Designing a minibinder for a YbaB/EbfC family protein

The target is a DNA-binding protein of the YbaB/EbfC family, from Amycolatopsis. Its site is a largely helical surface where nonpolar side chains lie among charged ones.

Target sequence: MTGVMAMSGSPDEARAHLDQWAAGLSAKAEKYESVARRTGDLRLSATSVSDFVRVTVRADGSVTDLEFGPKARTVPMPELAALILGTMRRAQAGIAGRVGEVLAAELGDDDPQTRELMLADLRGRFPDPGDEPPEPESGDEAAAQDDEPW

Starting binder, 72 residues: SSEELADRVLEVILEMKEIGGIETLEDFADEVKDYVDDIIEEVFGVKADPGNFKYLFLKDNITLVLWKFYRQ

Predicted starting complex, target first:
């Protein structure tokens, strides 16, 4: 009690500062509940060239749907596998933008540092395909290319 | 409630001032982590979850207000 009271002047002033802060935080917490719900409801889709493949993901990057267009069976299996992975990465690359729209809708200009930290994390986990580091294989982060045969 | 939040935060401020000797926000955040998670669960009903934006918002803001008063 004494330390807090001294920092804020009188005991009543110190408590009043905490009360005002707590009320503001509690009111804003409801907006972040809505953000959490709306981001959990997001679905993002991308489609390959010529509509061979369509991939849909959640905001956590997990795939919820994979559809093949009618001409997909004309694509050699190795090429089709590459189309699926490329299409998945493009769908995932949209996550930061969509979450950013939810944050802007719920928060407006509030909490700019918090919003940017959240978005930077998503951009790091789901980069634009042109921005991806040249990491080669799923099990080794040191190598730099498409590399391992099965 | 906001009154419960203010009460809990004040208790942690006083506890941390008795401990003393913490010089960085990073070390302070580590020291208060369990207190902060308890406040969030008790006051807001939200379990610690780094994938939950409400939890992240509450954790960052409560930690920073504790740090602000601790430094003073």
């Amino acid at each position: 009690m004494t330390g807090v009271m001294a920092m804020s002047g009188s005991p009543d002033e110190a408590r009043a500062h905490l009360d005002q802060w707590a009320a503001g935080l509690s009111a804003k917490a409801e907006k972040y509940e809505s953000v959490a719900r709306r981001t959990g409801d997001l679905r993002l889709s991308a489609t390959s060239v010529s509509d061979f493949v369509r991939v849909t993901v959640r905001a956590d990057g997990s795939v919820t749907d994979l559809e093949f267009g009618p001409k997909a069976r004309t694509v050699p299996m190795p090429e089709l596998a590459a189309l699926i992975l490329g299409t998945m990465r493009r769908a995932q690359a949209g996550i930061a933008g969509r979450v950013g729209e939810v944050l802007a809708a719920e928060l407006g200009d509030d909490d700019p540092q918090t919003r940017e930290l959240m978005l930077a994390d998503l951009r790091g986990r789901f980069p634009d395909p042109g921005d991806e580091p040249p990491e080669p294989e799923s099990g080794d982060e040191a190598a730099a290319q498409d590399d391992e045969p099965w | 409630s906001s009154e419960e939040l203010a009460d809990r935060v004040l208790e942690v401020i006083l506890e941390m001032k008795e401990i003393g000797g913490i010089e960085t926000l990073e070390d302070f955040a580590d020291e208060v982590k369990d207190y902060v998670d308890d406040i969030i669960e008790e006051v807001f009903g939200v379990k610690a979850d780094p994938g939950n934006f409400k939890y992240l918002f509450l954790k960052d803001n409560i930690t920073l207000v504790l740090w602000k008063f601790y430094r003073q």

At the outset, the binder's first and third helices gather around target Leu18, Trp21 and Leu25, with the third continuing past target Tyr32. Every structure and outcome here is computed, and none comes from a binding experiment. Each step makes replacements in the binder and is compared with the baseline, the best design so far.

1. True or false: Lys54 to Arg with Leu58 to Tyr would outperform the baseline? False, predicted binding is far weaker. In the baseline's third helix, Lys54 forms a salt bridge with target Glu33, and Leu58 rests on target Leu25. The variant cannot be placed reliably. Arginine keeps the charge, so added bulk at either position is a plausible cause.

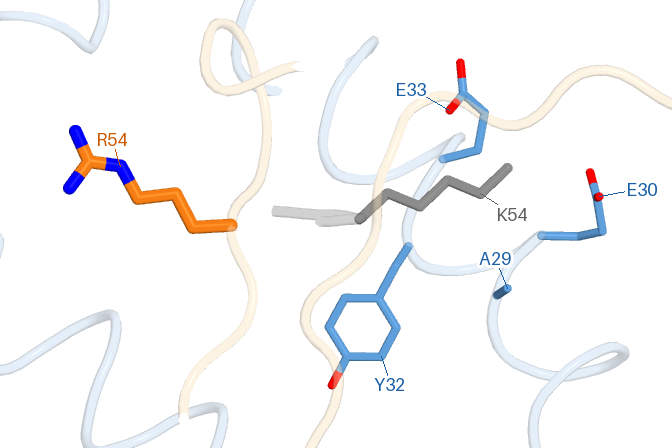
Lys54 to Arg overlaid on the baseline pose, with the old side chain gray, the new orange, and target Ala29, Glu30, Tyr32 and Glu33 blue. Here and below, any dashes link polar atoms that lie close in one sampled model; the text counts only contacts that most of the models share.

2. Would Asp7 to Ala with Asn61 to Tyr change binding? Yes, it is predicted to weaken. On the first helix, alanine gives up Asp7's salt bridge to target Arg15. On the third, Tyr61 keeps asparagine's contact with target Leu25 and adds target Trp21. The lost charge pair may outweigh that packing, or the ring may fit poorly.

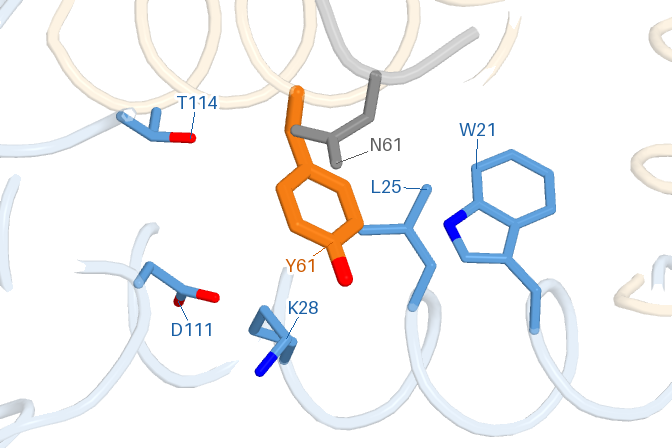
Asn61 to Tyr, with target Trp21, Leu25 and Thr114.

3. Is binding lost with Phe69 to Tyr and Gln72 to Asn? No, in the prediction it is preserved. Near the binder's end, Tyr69 retains target Leu18 and picks up target Met7, while the shorter Asn72 now only grazes that methionine. Binder Ala6 also loses target Leu18, so gains and losses may cancel. The baseline stays.

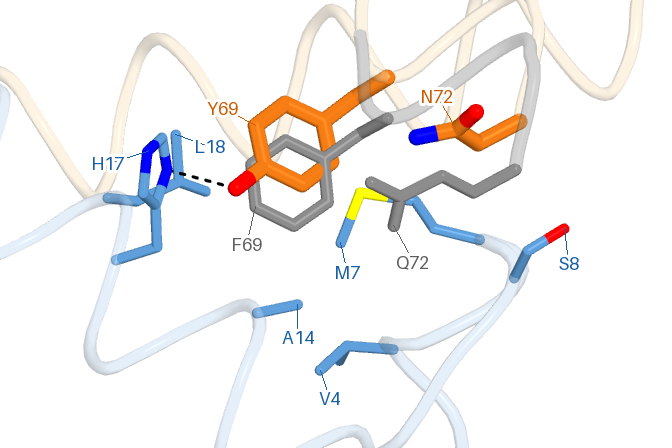
Phe69 to Tyr and Gln72 to Asn, with target Met7 and Leu18.

4. True or false: Glu3 to Tyr with Asn61 to Ile would beat the baseline? False, it is expected to bind far more weakly. Binder Glu3 only brushes target Arg15, whereas Asn61 sits against target Leu25. No dependable arrangement emerges for the variant. Branched isoleucine may suit that space badly, though the tyrosine could share the blame.

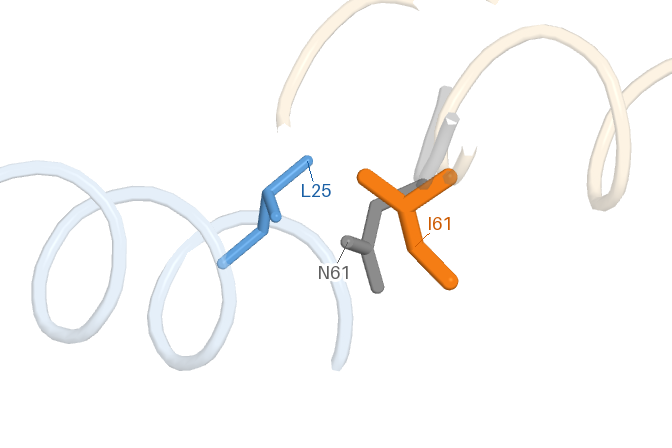
Asn61 to Ile, with target Leu25.

5. Would Leu5 to Arg with Val65 to Ser make a difference? Yes, modelled binding is far weaker. Both original side chains touch target Trp21, from the first and third helices, and Leu5 also meets target Ala22 and Leu25. The variant's placement is uncertain, probably because charged and small polar groups cover this nonpolar patch poorly.

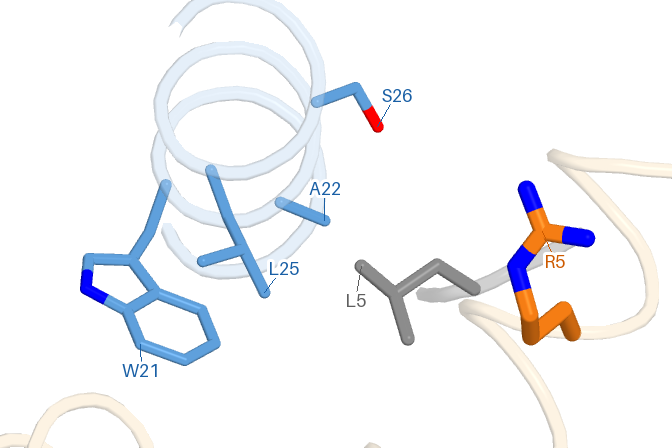
Leu5 to Arg, with target Trp21, Ala22 and Leu25.

6. Does binding suffer with Ala6 to Asn and Asn61 to Met? Yes, it is predicted to decline sharply. Binder Ala6 lies against target Leu18, and binder Asn61 against target Leu25. Both replacements need more room, which suggests crowding, but there is no trustworthy complex in which to check.

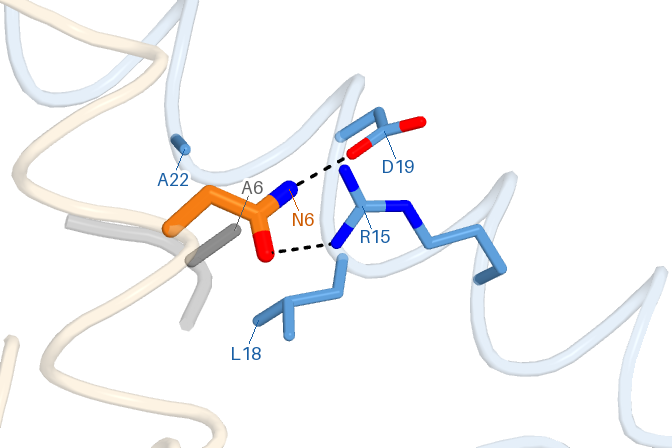
Ala6 to Asn, with target Arg15, Leu18 and Ala22.

7. True or false: Asp60 to Tyr with Leu66 to Ala would outperform the baseline? True, predicted binding improves. On the third helix, Asp60 has no lasting target contact, but Tyr60 lies against target Leu117, Met118 and Asp121 and hydrogen bonds to that aspartate. The backbone of binder Pro50 also gains a hydrogen bond to target Arg125. Position 66 makes no steady contact in either form, so tyrosine is the likelier contributor. Both replacements enter the baseline.

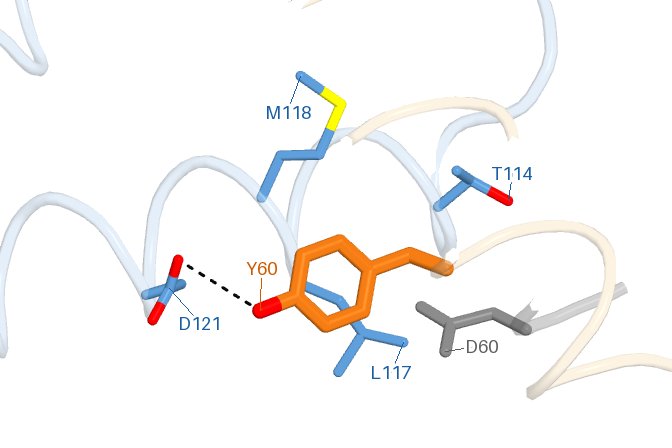
Asp60 to Tyr, with target Leu117, Met118 and Asp121.

8. Would Lys54 to Leu with Tyr60 to His alter binding? Yes, it is computed to be much weaker. Leu54 still touches target Glu33 but cannot form lysine's salt bridge. His60 keeps only target Leu117, losing Met118 and the hydrogen bond to Asp121. Either loss could account for the decline.

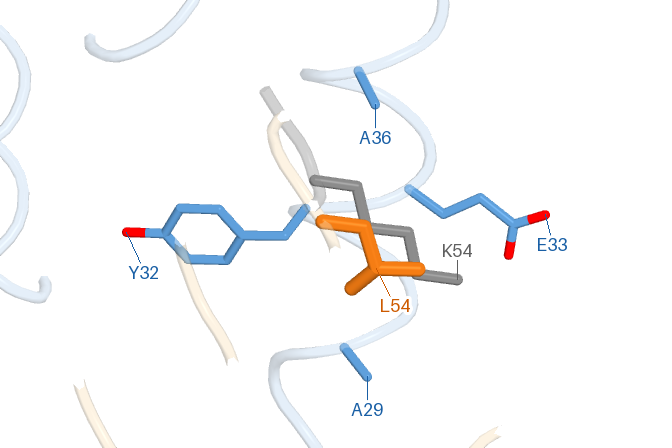
Lys54 to Leu, with target Ala29, Tyr32 and Glu33.

9. Is binding lost with Glu3 to Gln and Leu58 to Phe? Yes, predicted binding declines. Binder position 3 skims target Arg15 either way, while Phe58 extends leucine's contact with target Leu25 to Ala29 and Tyr32. These contacts do not explain the decline; touching more residues need not mean fitting better.

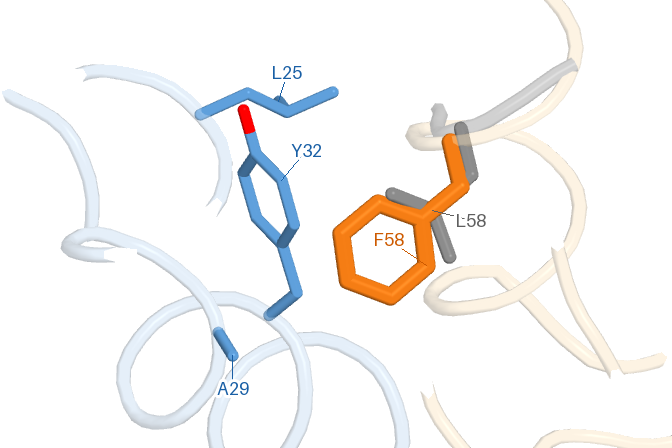
Leu58 to Phe, with target Leu25, Ala29 and Tyr32.

10. True or false: Phe53 to Pro with Thr63 to Val would beat the baseline? True, it is predicted to bind more strongly. Phe53 reaches target Thr39, Ala59, Val99, Met118 and Leu122, whereas compact Pro53 settles on target Val35, Ala36 and Thr39. Proline often suits the start of a helix and may help seat the third, where binder Leu64 now meets target Thr114. Position 63 has no stable target contact before or after, though it could act indirectly. Both replacements are carried forward.

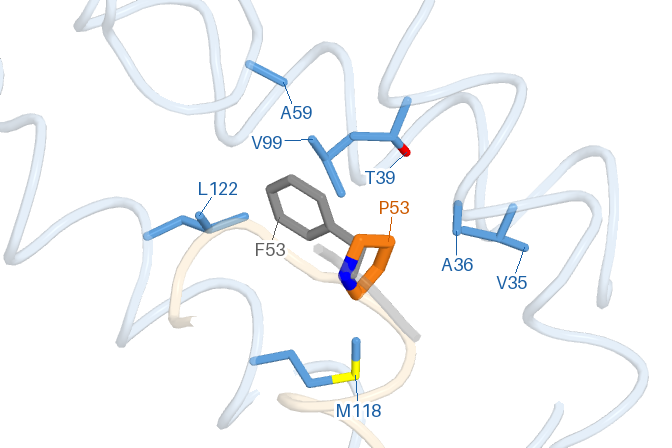
Phe53 to Pro, with target Val35, Ala36, Thr39 and Met118.

11. Would Tyr60 to Gly with Ile62 to Lys change binding? Yes, the prediction is far weaker binding. Glycine removes the ring covering target Leu117 and Met118, and lysine puts a charge where Ile62 meets target Trp21 and Leu25. The variant finds no convincing placement, plausibly because both nonpolar patches lose a partner.

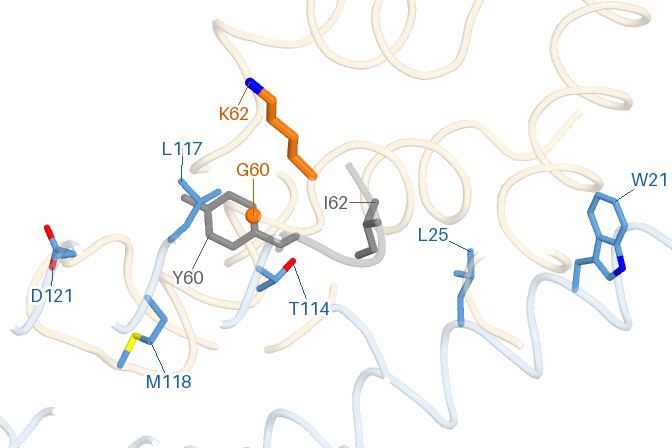
Tyr60 to Gly and Ile62 to Lys, with target Trp21, Leu25, Leu117 and Met118.

12. Does binding fall with Ile13 to Tyr and Pro50 to Glu? Yes, steeply, according to the prediction. In the first helix, Tyr13 loses isoleucine's contact with target Leu18. In the loop, Glu50 keeps the backbone hydrogen bond to target Arg125 but brings negative charge near target Asp121. Lost packing and repulsion may both contribute.

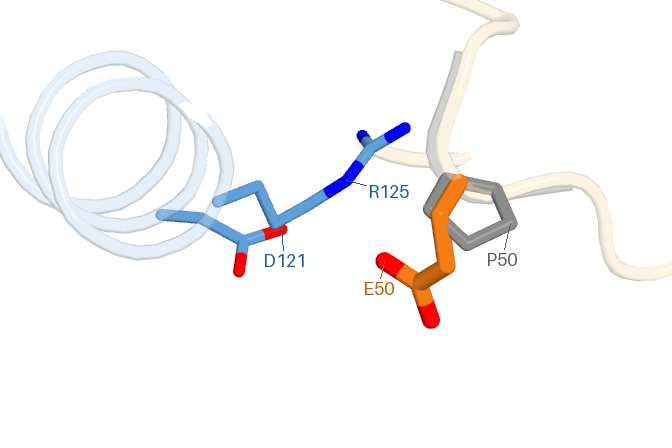
Pro50 to Glu, with target Asp121 and Arg125.

13. True or false: Lys54 to Asp with Leu56 to Ile would outperform the baseline? False, its computed binding is far poorer. Asp54 touches target Ala36 but forfeits the salt bridge to target Glu33. Nearby, Leu56 fits against target Met118 and Leu122, while Ile56 makes only glancing contacts. Charge reversal and altered branching are both suspects.

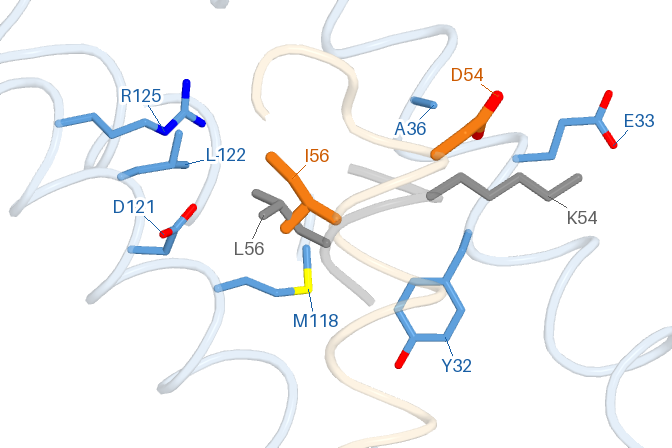
Lys54 to Asp and Leu56 to Ile, with target Glu33, Met118 and Leu122.

14. Would Phe57 to Leu with Asn61 to Asp bind any differently? No, predicted binding is essentially unchanged. On the third helix, Leu57 keeps target Tyr32 and Met118, trading the ring's other contacts for target Val35 and Leu103. Asp61 still hydrogen bonds to target Trp21 and gains a salt bridge to target Lys28, perhaps offset by repulsion from target Asp111. Neither replacement is kept.

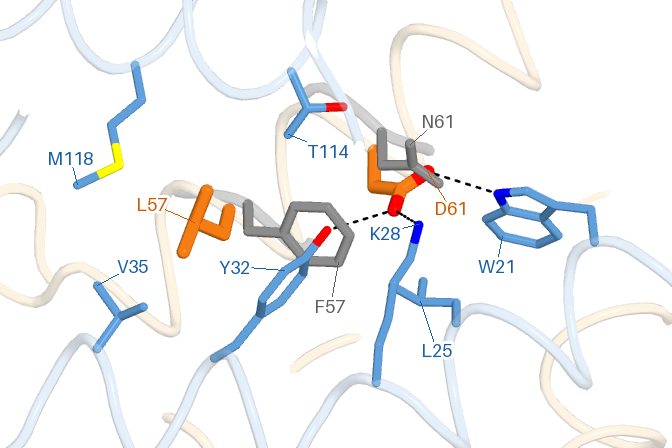
Phe57 to Leu and Asn61 to Asp, with target Trp21, Lys28 and Tyr32.

15. Is binding lost with Leu5 to Phe and Phe44 to Trp? Yes, modelled binding declines. Phe5 meets target Trp21, Ala22 and Leu25, as leucine does. On the second helix, Trp44 stays on target Leu25 and hydrogen bonds to target Ser26, while binder Phe69 loses target His17. Larger side chains may shift the fit, but the contacts give no clear cause.

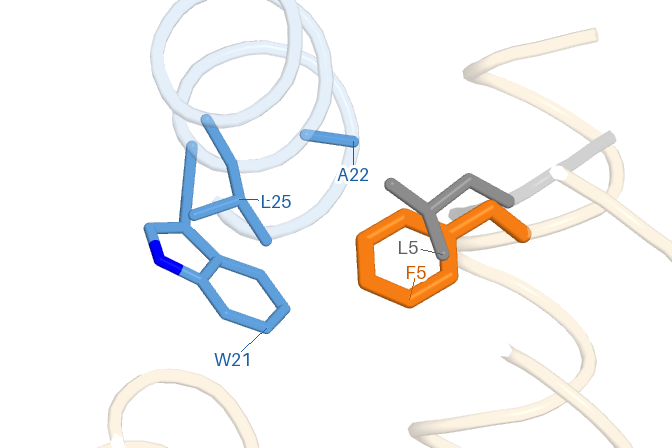
Leu5 to Phe, with target Trp21, Ala22 and Leu25.

16. True or false: Phe57 to Leu with Val65 to Ile would beat the baseline? False, the two are predicted to roughly tie. Leu57 repeats its contacts from step 14, and Ile65 touches target Trp21 just as valine does. Both positions seem to accept these nonpolar alternatives, and the baseline stands.

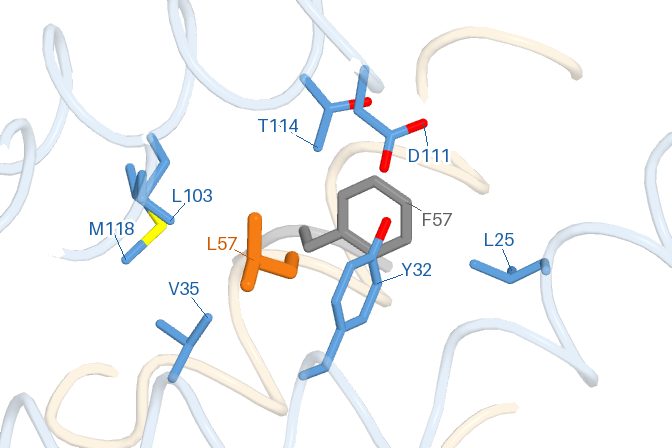
Phe57 to Leu, with target Tyr32, Val35, Leu103 and Met118.

17. Would Tyr60 to His with Asn61 to Thr affect binding? Yes, it is expected to be far weaker. This time His60 keeps target Leu117, Met118 and the hydrogen bond to Asp121. Thr61 remains on target Leu25 but loses asparagine's hydrogen bonds to target Trp21 and Thr114. Those bonds may matter, as may the smaller ring at 60.

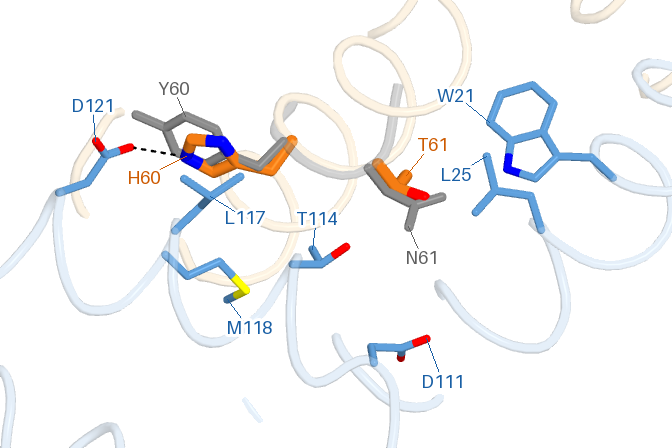
Tyr60 to His and Asn61 to Thr, with target Trp21, Thr114 and Asp121.

18. Does binding suffer with Phe57 to Tyr and Tyr60 to Glu? Yes, the predicted loss is large. Tyr57 keeps much of phenylalanine's packing but loses target Thr114 and Met118. Glu60 holds none of tyrosine's contacts, echoing the original aspartate. An acidic side chain probably suits neither target Leu117 nor the like-charged target Asp121.

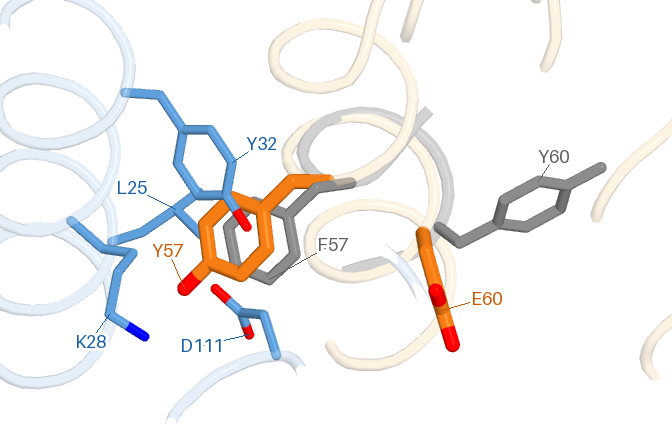
Phe57 to Tyr and Tyr60 to Glu, with the old binder overlaid on the new pose beside target Leu25, Lys28, Tyr32 and Asp111.

The best design overall comes from step 10. It combines Phe53 to Pro, Asp60 to Tyr, Thr63 to Val and Leu66 to Ala, has a confidently modelled interface, and is predicted to bind far better than the start.

Final sequence: SSEELADRVLEVILEMKEIGGIETLEDFADEVKDYVDDIIEEVFGVKADPGNPKYLFLKYNIVLVAWKFYRQ

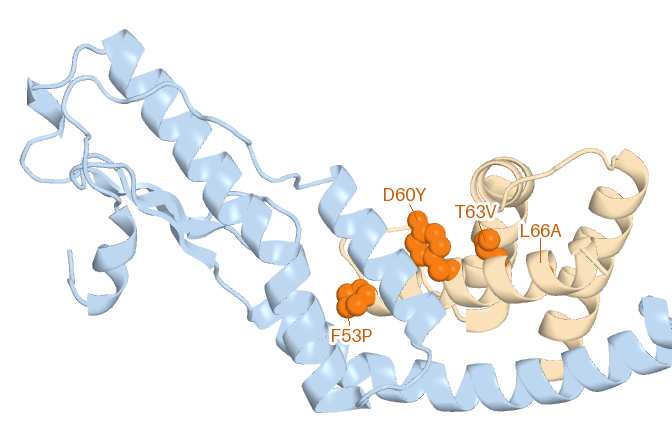
The final complex, with the target pale blue, the binder pale orange and side chains that differ from the start as orange spheres.

What, then, does this target want? The predictions favor nonpolar side chains over target Leu18, Trp21 and Leu25, supplied by binder Leu5, Ile13, Phe44, Leu58, Ile62 and Val65. Along the third helix they favor proline at 53, leucine at 56, phenylalanine or leucine at 57, and tyrosine at 60, which both covers target Leu117 and Met118 and bonds to target Asp121. The preferred polar partners are binder Asp7 for target Arg15, binder Lys54 for target Glu33, and asparagine or aspartate at 61 for target Trp21.

The predictions disfavor extra bulk at binder positions 5, 6, 44 and 58, charge at 5 and 62, acids at 50, 54 and 60, and shrinking or removing the ring at 60. Because the replacements come in pairs, each preference for a single position remains an inference.